Scientist: What is the target, and where does the binder sit?

Colleague: It is an RNA polymerase sigma factor 70 region 4 type 2 domain-containing protein from an unclassified Leifsonia. The binder, a nanobody, sits on a mostly helical, arginine-rich surface. All structures and binding effects here are predictions, with nothing measured.

Scientist: Here is the target: MDTVDKLTVRKAFATLPDRWRTVLWYSEVEGMGATEIAGKLDITPAAAAMLTYRARQGLRRAWHAAASD

And the starting nanobody, numbered sequentially: QVQLQESGGGVVGPGGSLRLACAFSGRTVSRYDVAWFRQTPGEERDFVAAIFAWNGNTSYGDFVEGRFTITRDNAKNTVNLQMNFLKPEDTADYYCAAYPERYDSDDEAYWGQGTQVTVSS

In silico complex, binder last:
């Protein structure tokens, strides 16, 4: 179950725009908060927060589509 | 081209309520991720709340603490922000922003002109 779920998530992740993949890597793998991400991307913390939220929704949507196949 | 117009701002006492609306024209609201931000003079914009096109999920800034509710009204083509238990620190210009379903640059949001909320003691 976990192995299948991880493969599906990796496939979904690969379909995302580069910018969404980047912010998800910073937030989910490196554990960065919005302020740190903002510094990495040279944007405001509010913009970084919204970008991260949108990227998470995008991953969830892509995962849902891949899991339904 | 989508255009956004905020309304519903005003002056209220502490503990009061206001309901903000973000009216879309030119495009349908359901095709966008929509967020509210706020800003005081000399400060960066703060994230307040968002509602997402795909599934209608919502996210809120930590300072909201359950006091605000964002909703989408497809029939009126609006996104609304119900603000309860308002505090003086909620005083700010409130802006709505619409983000296209896919995002290809940092600054591709469409912004409204803003509506002022003032919470006075």
């Amino acid at each position: 179950m976990d192995t299948v779920d991880k493969l599906t998530v990796r496939k979904a992740f690969a379909t995302l725009p580069d910018r969404w993949r980047t912010v998800l890597w910073y937030s989910e793998v490196e554990g960065m908060g919005a302020t740190e991400i903002a510094g990495k991307l040279d944007i405001t913390p509010a913009a970084a927060a919204m970008l991260t939220y949108r990227a998470r929704q995008g991953l969830r949507r892509a995962w849902h589509a891949a899991a339904s196949d | 081209q989508v255009q956004l117009q905020e309304s519903g701002g005003g002056v209220v006492g502490p503990g009061g309520s206001l309901r903000l609306a973000c009216a879309f024209s030119g495009r349908t609201v359901s095709r966008y991720d929509v967020a509210w931000f706020r800003q005081t003079p000399g400060e960066e914009r703060d994230f307040v709340a968002a509602i997402f096109a795909w599934n209608g999920n919502t996210s809120y800034g930590d300072f909201v603490e359950g006091r605000f509710t964002i909703t989408r009204d497809n029939a009126k083509n609006t996104v609304n922000l119900q603000m309860n238990f308002l505090k003086p620190e909620d005083t700010a210009d409130y802006y709505c922003a619409a983000y296209p379903e896919r995002y290809d640059s940092d600054d591709e949001a469409y912004w409204g002109q803003g509506t002022q909320v003032t919470v006075s003691s």

Before I order D33Y+F52G, does it hurt binding?

Colleague: Yes, predicted binding suffers badly. In the parent, our best design so far, CDR1's D33 forms a salt bridge with target R54, while CDR2's F52 lies against target Y53, R54 and Q57. The candidate cannot be placed reliably. Losing either the charge or the ring could be responsible.

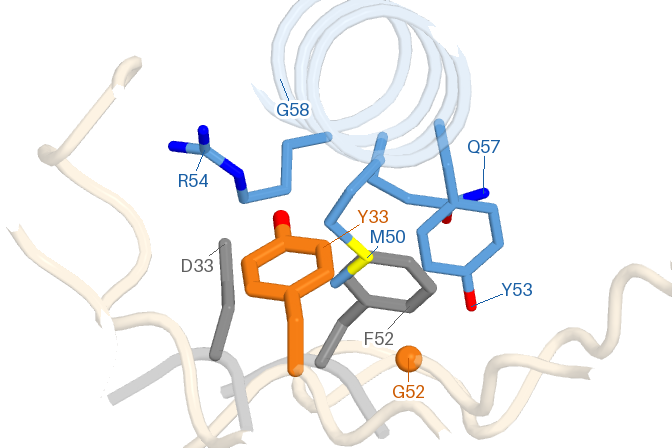
D33Y+F52G near target M50, Y53, R54 and Q57, with old side chains gray, new ones orange and target residues blue. Here and below, any dashes link polar atoms that lie close in one sampled model; the text follows the consensus of the predictions, so the two can differ.

Scientist: Does R31E+N55D+R102D cost us anything?

Colleague: No, predicted binding holds, and the parent stays. In CDR2, N55D trades a hydrogen bond to target Q57 for a salt bridge with target R60. Binder position 31 still makes no lasting contact, 102 only grazes target R54, and binder Y103 leaves target W20. Extra negative charge seems insufficient, even against this basic surface.

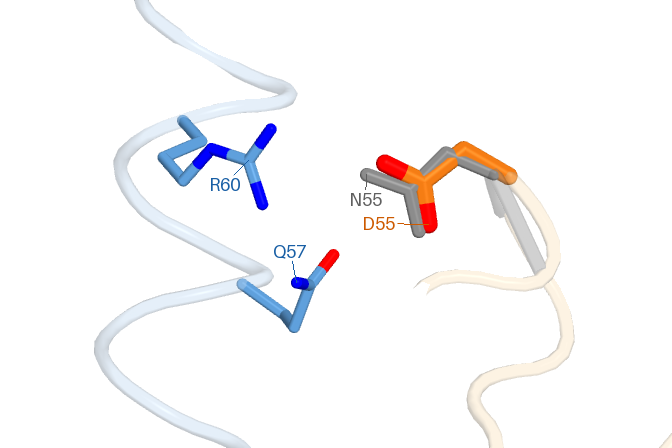
N55D beside target Q57 and R60.

Scientist: Can A35L+F52S+E101Q be regarded as beneficial?

Colleague: No, it is predicted to be very detrimental. In CDR1, L35 still touches target M50. S52 touches target Q57 and makes a backbone hydrogen bond with Y53, but loses R54. In CDR3, Q101 replaces a salt bridge to target R61 with a backbone hydrogen bond. Framework F37 and F47 also lose target M50, so poorer hydrophobic packing is plausible, though no substitution is isolated.

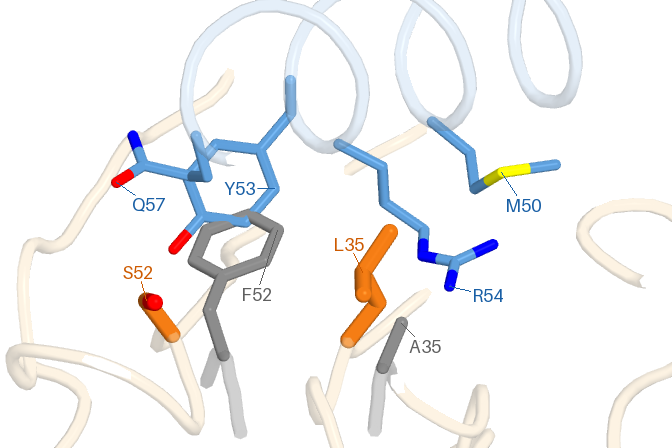
F52S+A35L with target M50, Y53, R54 and Q57.

Scientist: Will A35V alone let the binder engage more strongly?

Colleague: No, far less strongly in the prediction. The parent's small alanine rests against target M50; with valine, no dependable binding arrangement emerges. Branching next to the backbone may fit poorly here.

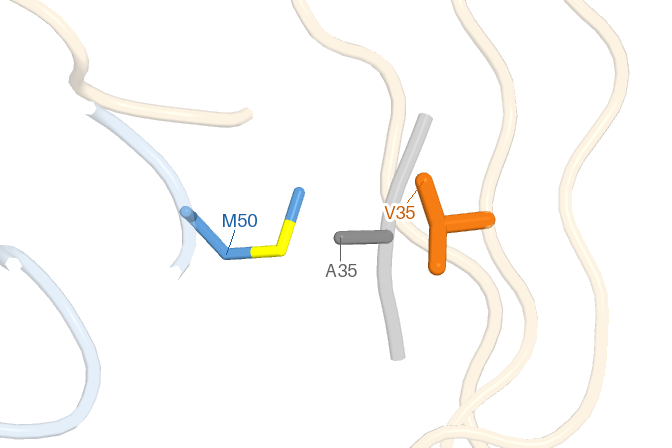
A35V beside target M50.

Scientist: Would Y99R tighten or loosen the grip?

Colleague: Loosen it greatly, the prediction says. CDR3's Y99 lies against target M50 and R54, and the candidate has no convincing placement. Arginine removes the ring and brings positive charge near R54, either of which could hurt.

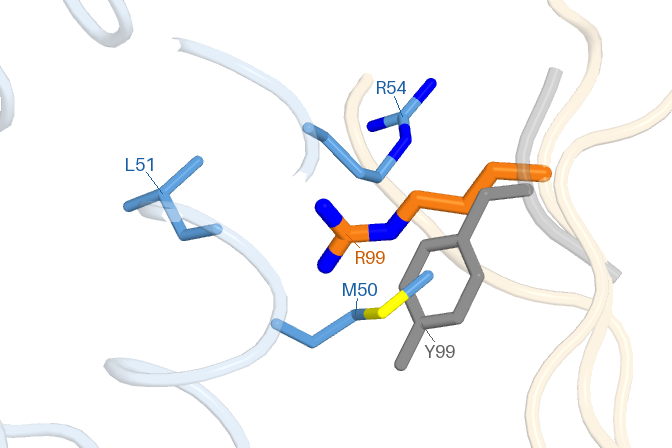
Y99R overlaid on the parent's pose, with target M50, L51 and R54.

Scientist: Before D106Y goes on the order sheet, does it hurt binding?

Colleague: No, it is predicted to be essentially neutral, so the parent stays. CDR3's D106 has no stable contact, whereas tyrosine reaches target P17 and R19 and makes a backbone hydrogen bond with R54. The contacts don't explain why that brings no gain.

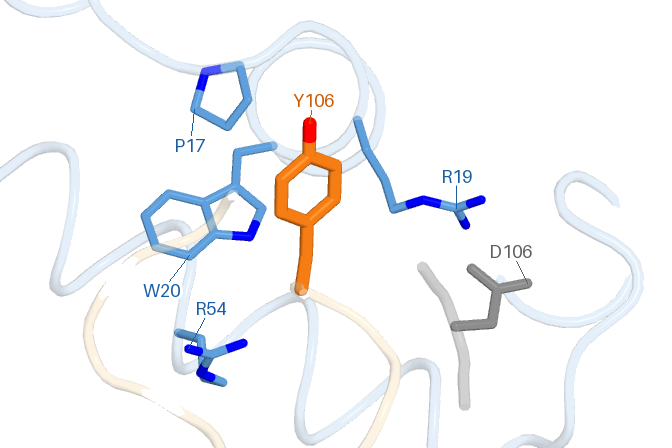
D106Y with target P17, R19, W20 and R54, the parent overlaid on the new pose.

Scientist: Does W54I+E101D cost us any binding?

Colleague: Yes, the computed loss is large, and the docking becomes uncertain. The parent's CDR2 W54 spreads across target R60, R61 and H64, and E101 pairs with R61. Isoleucine offers less surface and aspartate less reach; either might matter.

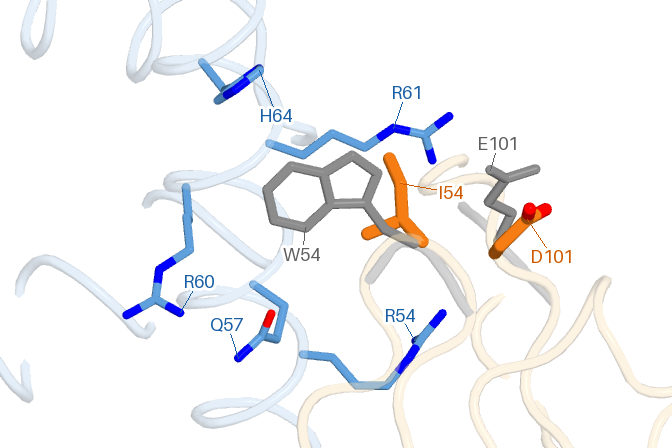
W54I+E101D overlaid on the parent's pose, near target R60, R61 and H64.

Scientist: Is S59R+Y99N+P100G beneficial for engagement?

Colleague: No, it is modelled as severely detrimental, with no trustworthy complex. In the parent, CDR2's S59 touches target Y53, Y99 covers target M50 and R54, and P100 makes a backbone hydrogen bond with R54. Losing the ring and loosening CDR3 could both contribute, as could the added positive charge.

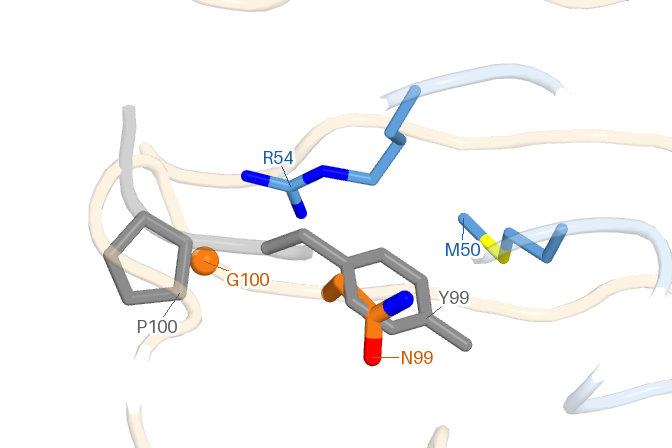
Y99N+P100G beside target M50 and R54.

Scientist: Will S59D make the binder engage more strongly?

Colleague: No, less strongly, by prediction. Aspartate touches target Y53 as serine does, and framework E44 gains target P45. The contacts don't explain the loss, though holding a charge against an aromatic ring may be costly.

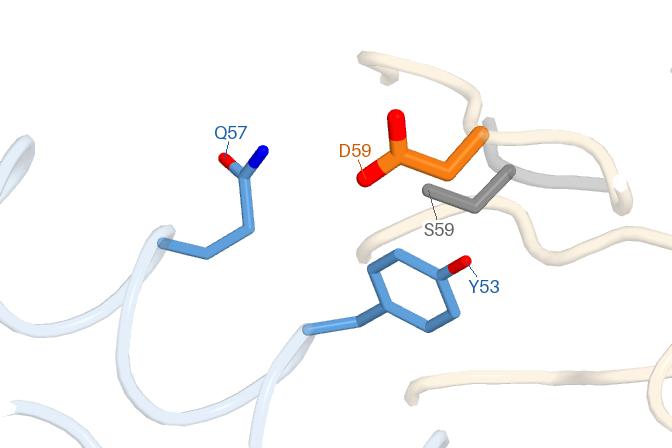
S59D near target Y53 and Q57.

Scientist: Would N57D+E101Y tighten or loosen the grip?

Colleague: It is expected to tighten it, and this becomes the parent. CDR2's N57 only brushes target Q57 and R60, whereas D57 hydrogen-bonds to Q57. Y101 gives up the salt bridge to target R61 for packing and a backbone hydrogen bond with it. A ring can suit arginine's broad side chain, but this candidate cannot divide the credit.

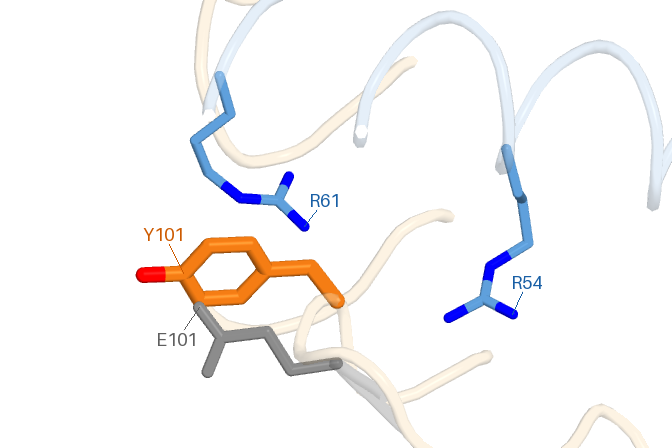
E101Y beside target R54 and R61.

Scientist: Before I order N55S on that parent, does it hurt?

Colleague: No, it helps predicted binding and is carried forward. Serine keeps asparagine's hydrogen bond to target Q57, while binder F52 shifts from target R54 to M50. Perhaps the shorter side chain lets CDR2 settle better.

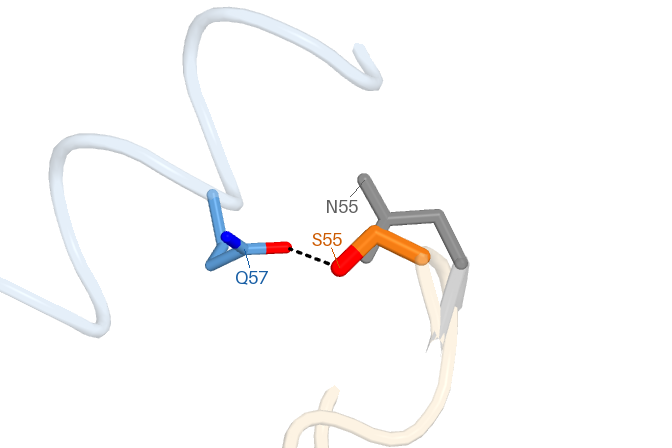
N55S beside target Q57.

Scientist: Does A35F+R102E+S105G cost us anything?

Colleague: No, it gains predicted binding and becomes the parent. Where alanine touches only target M50, F35 also reaches Y53 and R54. In CDR3, position 102 stays marginal and 105 loses its faint contacts. Binder S59 gains a hydrogen bond to target Y53, while D33 loses its salt bridge with target R54. The flat ring may fit where valine and leucine do not, but the parent differs and F35 is not isolated.

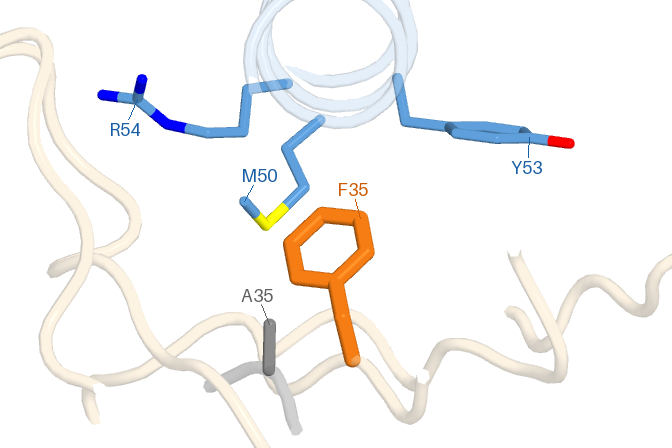
A35F with target M50, Y53 and R54.

Scientist: Can V29A+S59V+Y101E be considered beneficial?

Colleague: No, it is predicted to be detrimental. Binder position 29 stays off the interface. V59 touches target Y53 but lacks serine's hydrogen bond, and E101 hardly reaches target R61. Binder D33 regains its salt bridge, apparently without compensating.

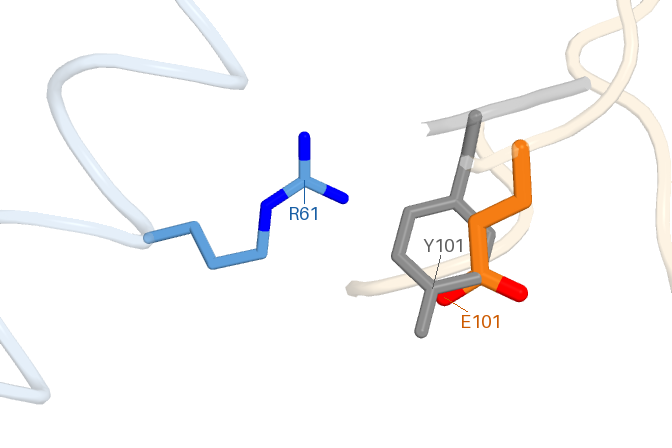
Y101E beside target R61.

Scientist: Will Y101E alone give stronger engagement?

Colleague: No, weaker in the prediction. E101 forms a salt bridge with target R61, and binder D33 pairs with target R54 again. But the ring's packing disappears, along with S59's hydrogen bond and binder Y103's contacts with target P17 and R19. Tyrosine is favored here, perhaps because it also positions its neighbors.

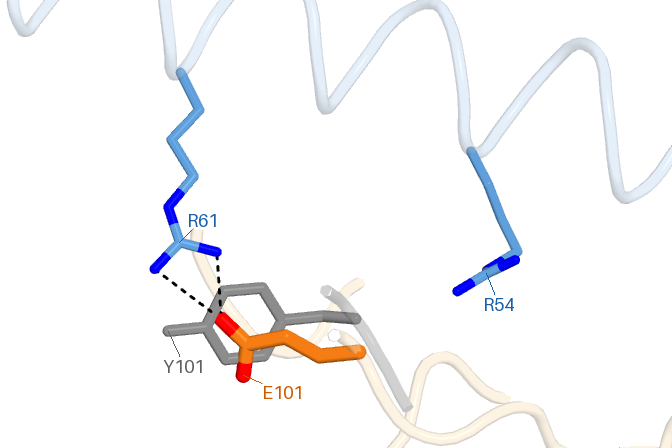
Y101E with target R54 and R61.

Scientist: Would S59V+P100A+Y101E tighten or loosen the grip?

Colleague: Loosen it sharply, as modelled. V59 loses the hydrogen bond to target Y53, and E101 swaps packing on target R61 for a salt bridge. A100, like proline, only skims target R54. The contacts don't explain the larger drop; proline may help shape CDR3.

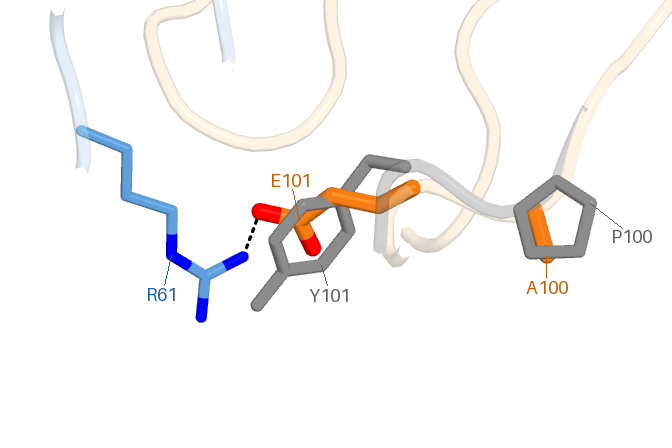
Y101E+P100A near target R61.

Scientist: Before I order V29A alone, does it hurt binding?

Colleague: No, the predicted effect is essentially neutral, and the parent stays. Neither side chain at this CDR1 position holds a target contact, although binder D107 loses its packing against target R19.

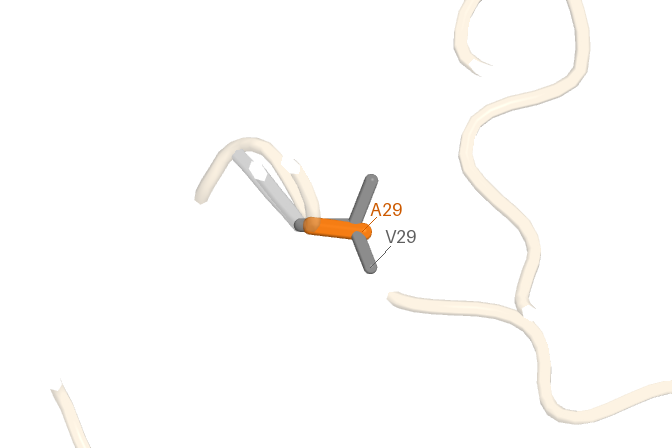
V29A, with no target residue close enough to draw.

Scientist: Which design is best overall?

Colleague: The one carrying A35F+N55S+N57D+E101Y+R102E+S105G, predicted to bind far better than the start: QVQLQESGGGVVGPGGSLRLACAFSGRTVSRYDVFWFRQTPGEERDFVAAIFAWSGDTSYGDFVEGRFTITRDNAKNTVNLQMNFLKPEDTADYYCAAYPYEYDGDDEAYWGQGTQVTVSS

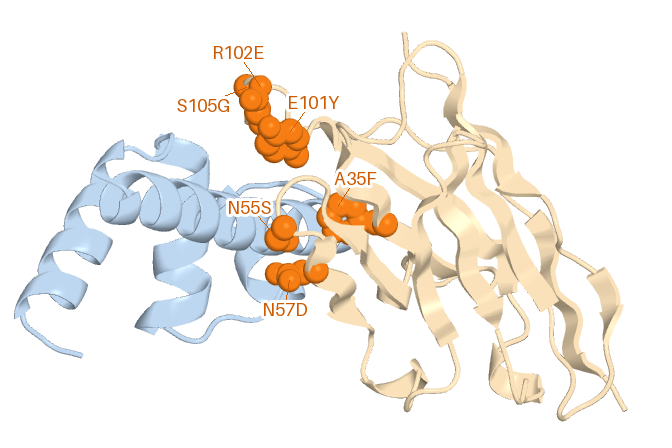
The final complex, with the target pale blue, the binder pale orange and substituted side chains as orange spheres.

Scientist: So what does this target want from a binder?

Colleague: The predictions favor aromatic cover over target M50, Y53 and R54, supplied by binder F35, F37, F47, F52 and Y99. They also favor rings against target R61: tyrosine at 101 and probably tryptophan at 54. In CDR2, they favor small polar side chains, with S55 and D57 bonding to target Q57, D57 pairing with target R60, and S59 bonding to target Y53.

On the binder, they argue against valine at 35, aspartate at 59, arginine at 99 and glutamate at 101, and less directly against replacing F52 or P100. Despite the target's many arginines, extra salt bridges do not reliably improve predicted binding.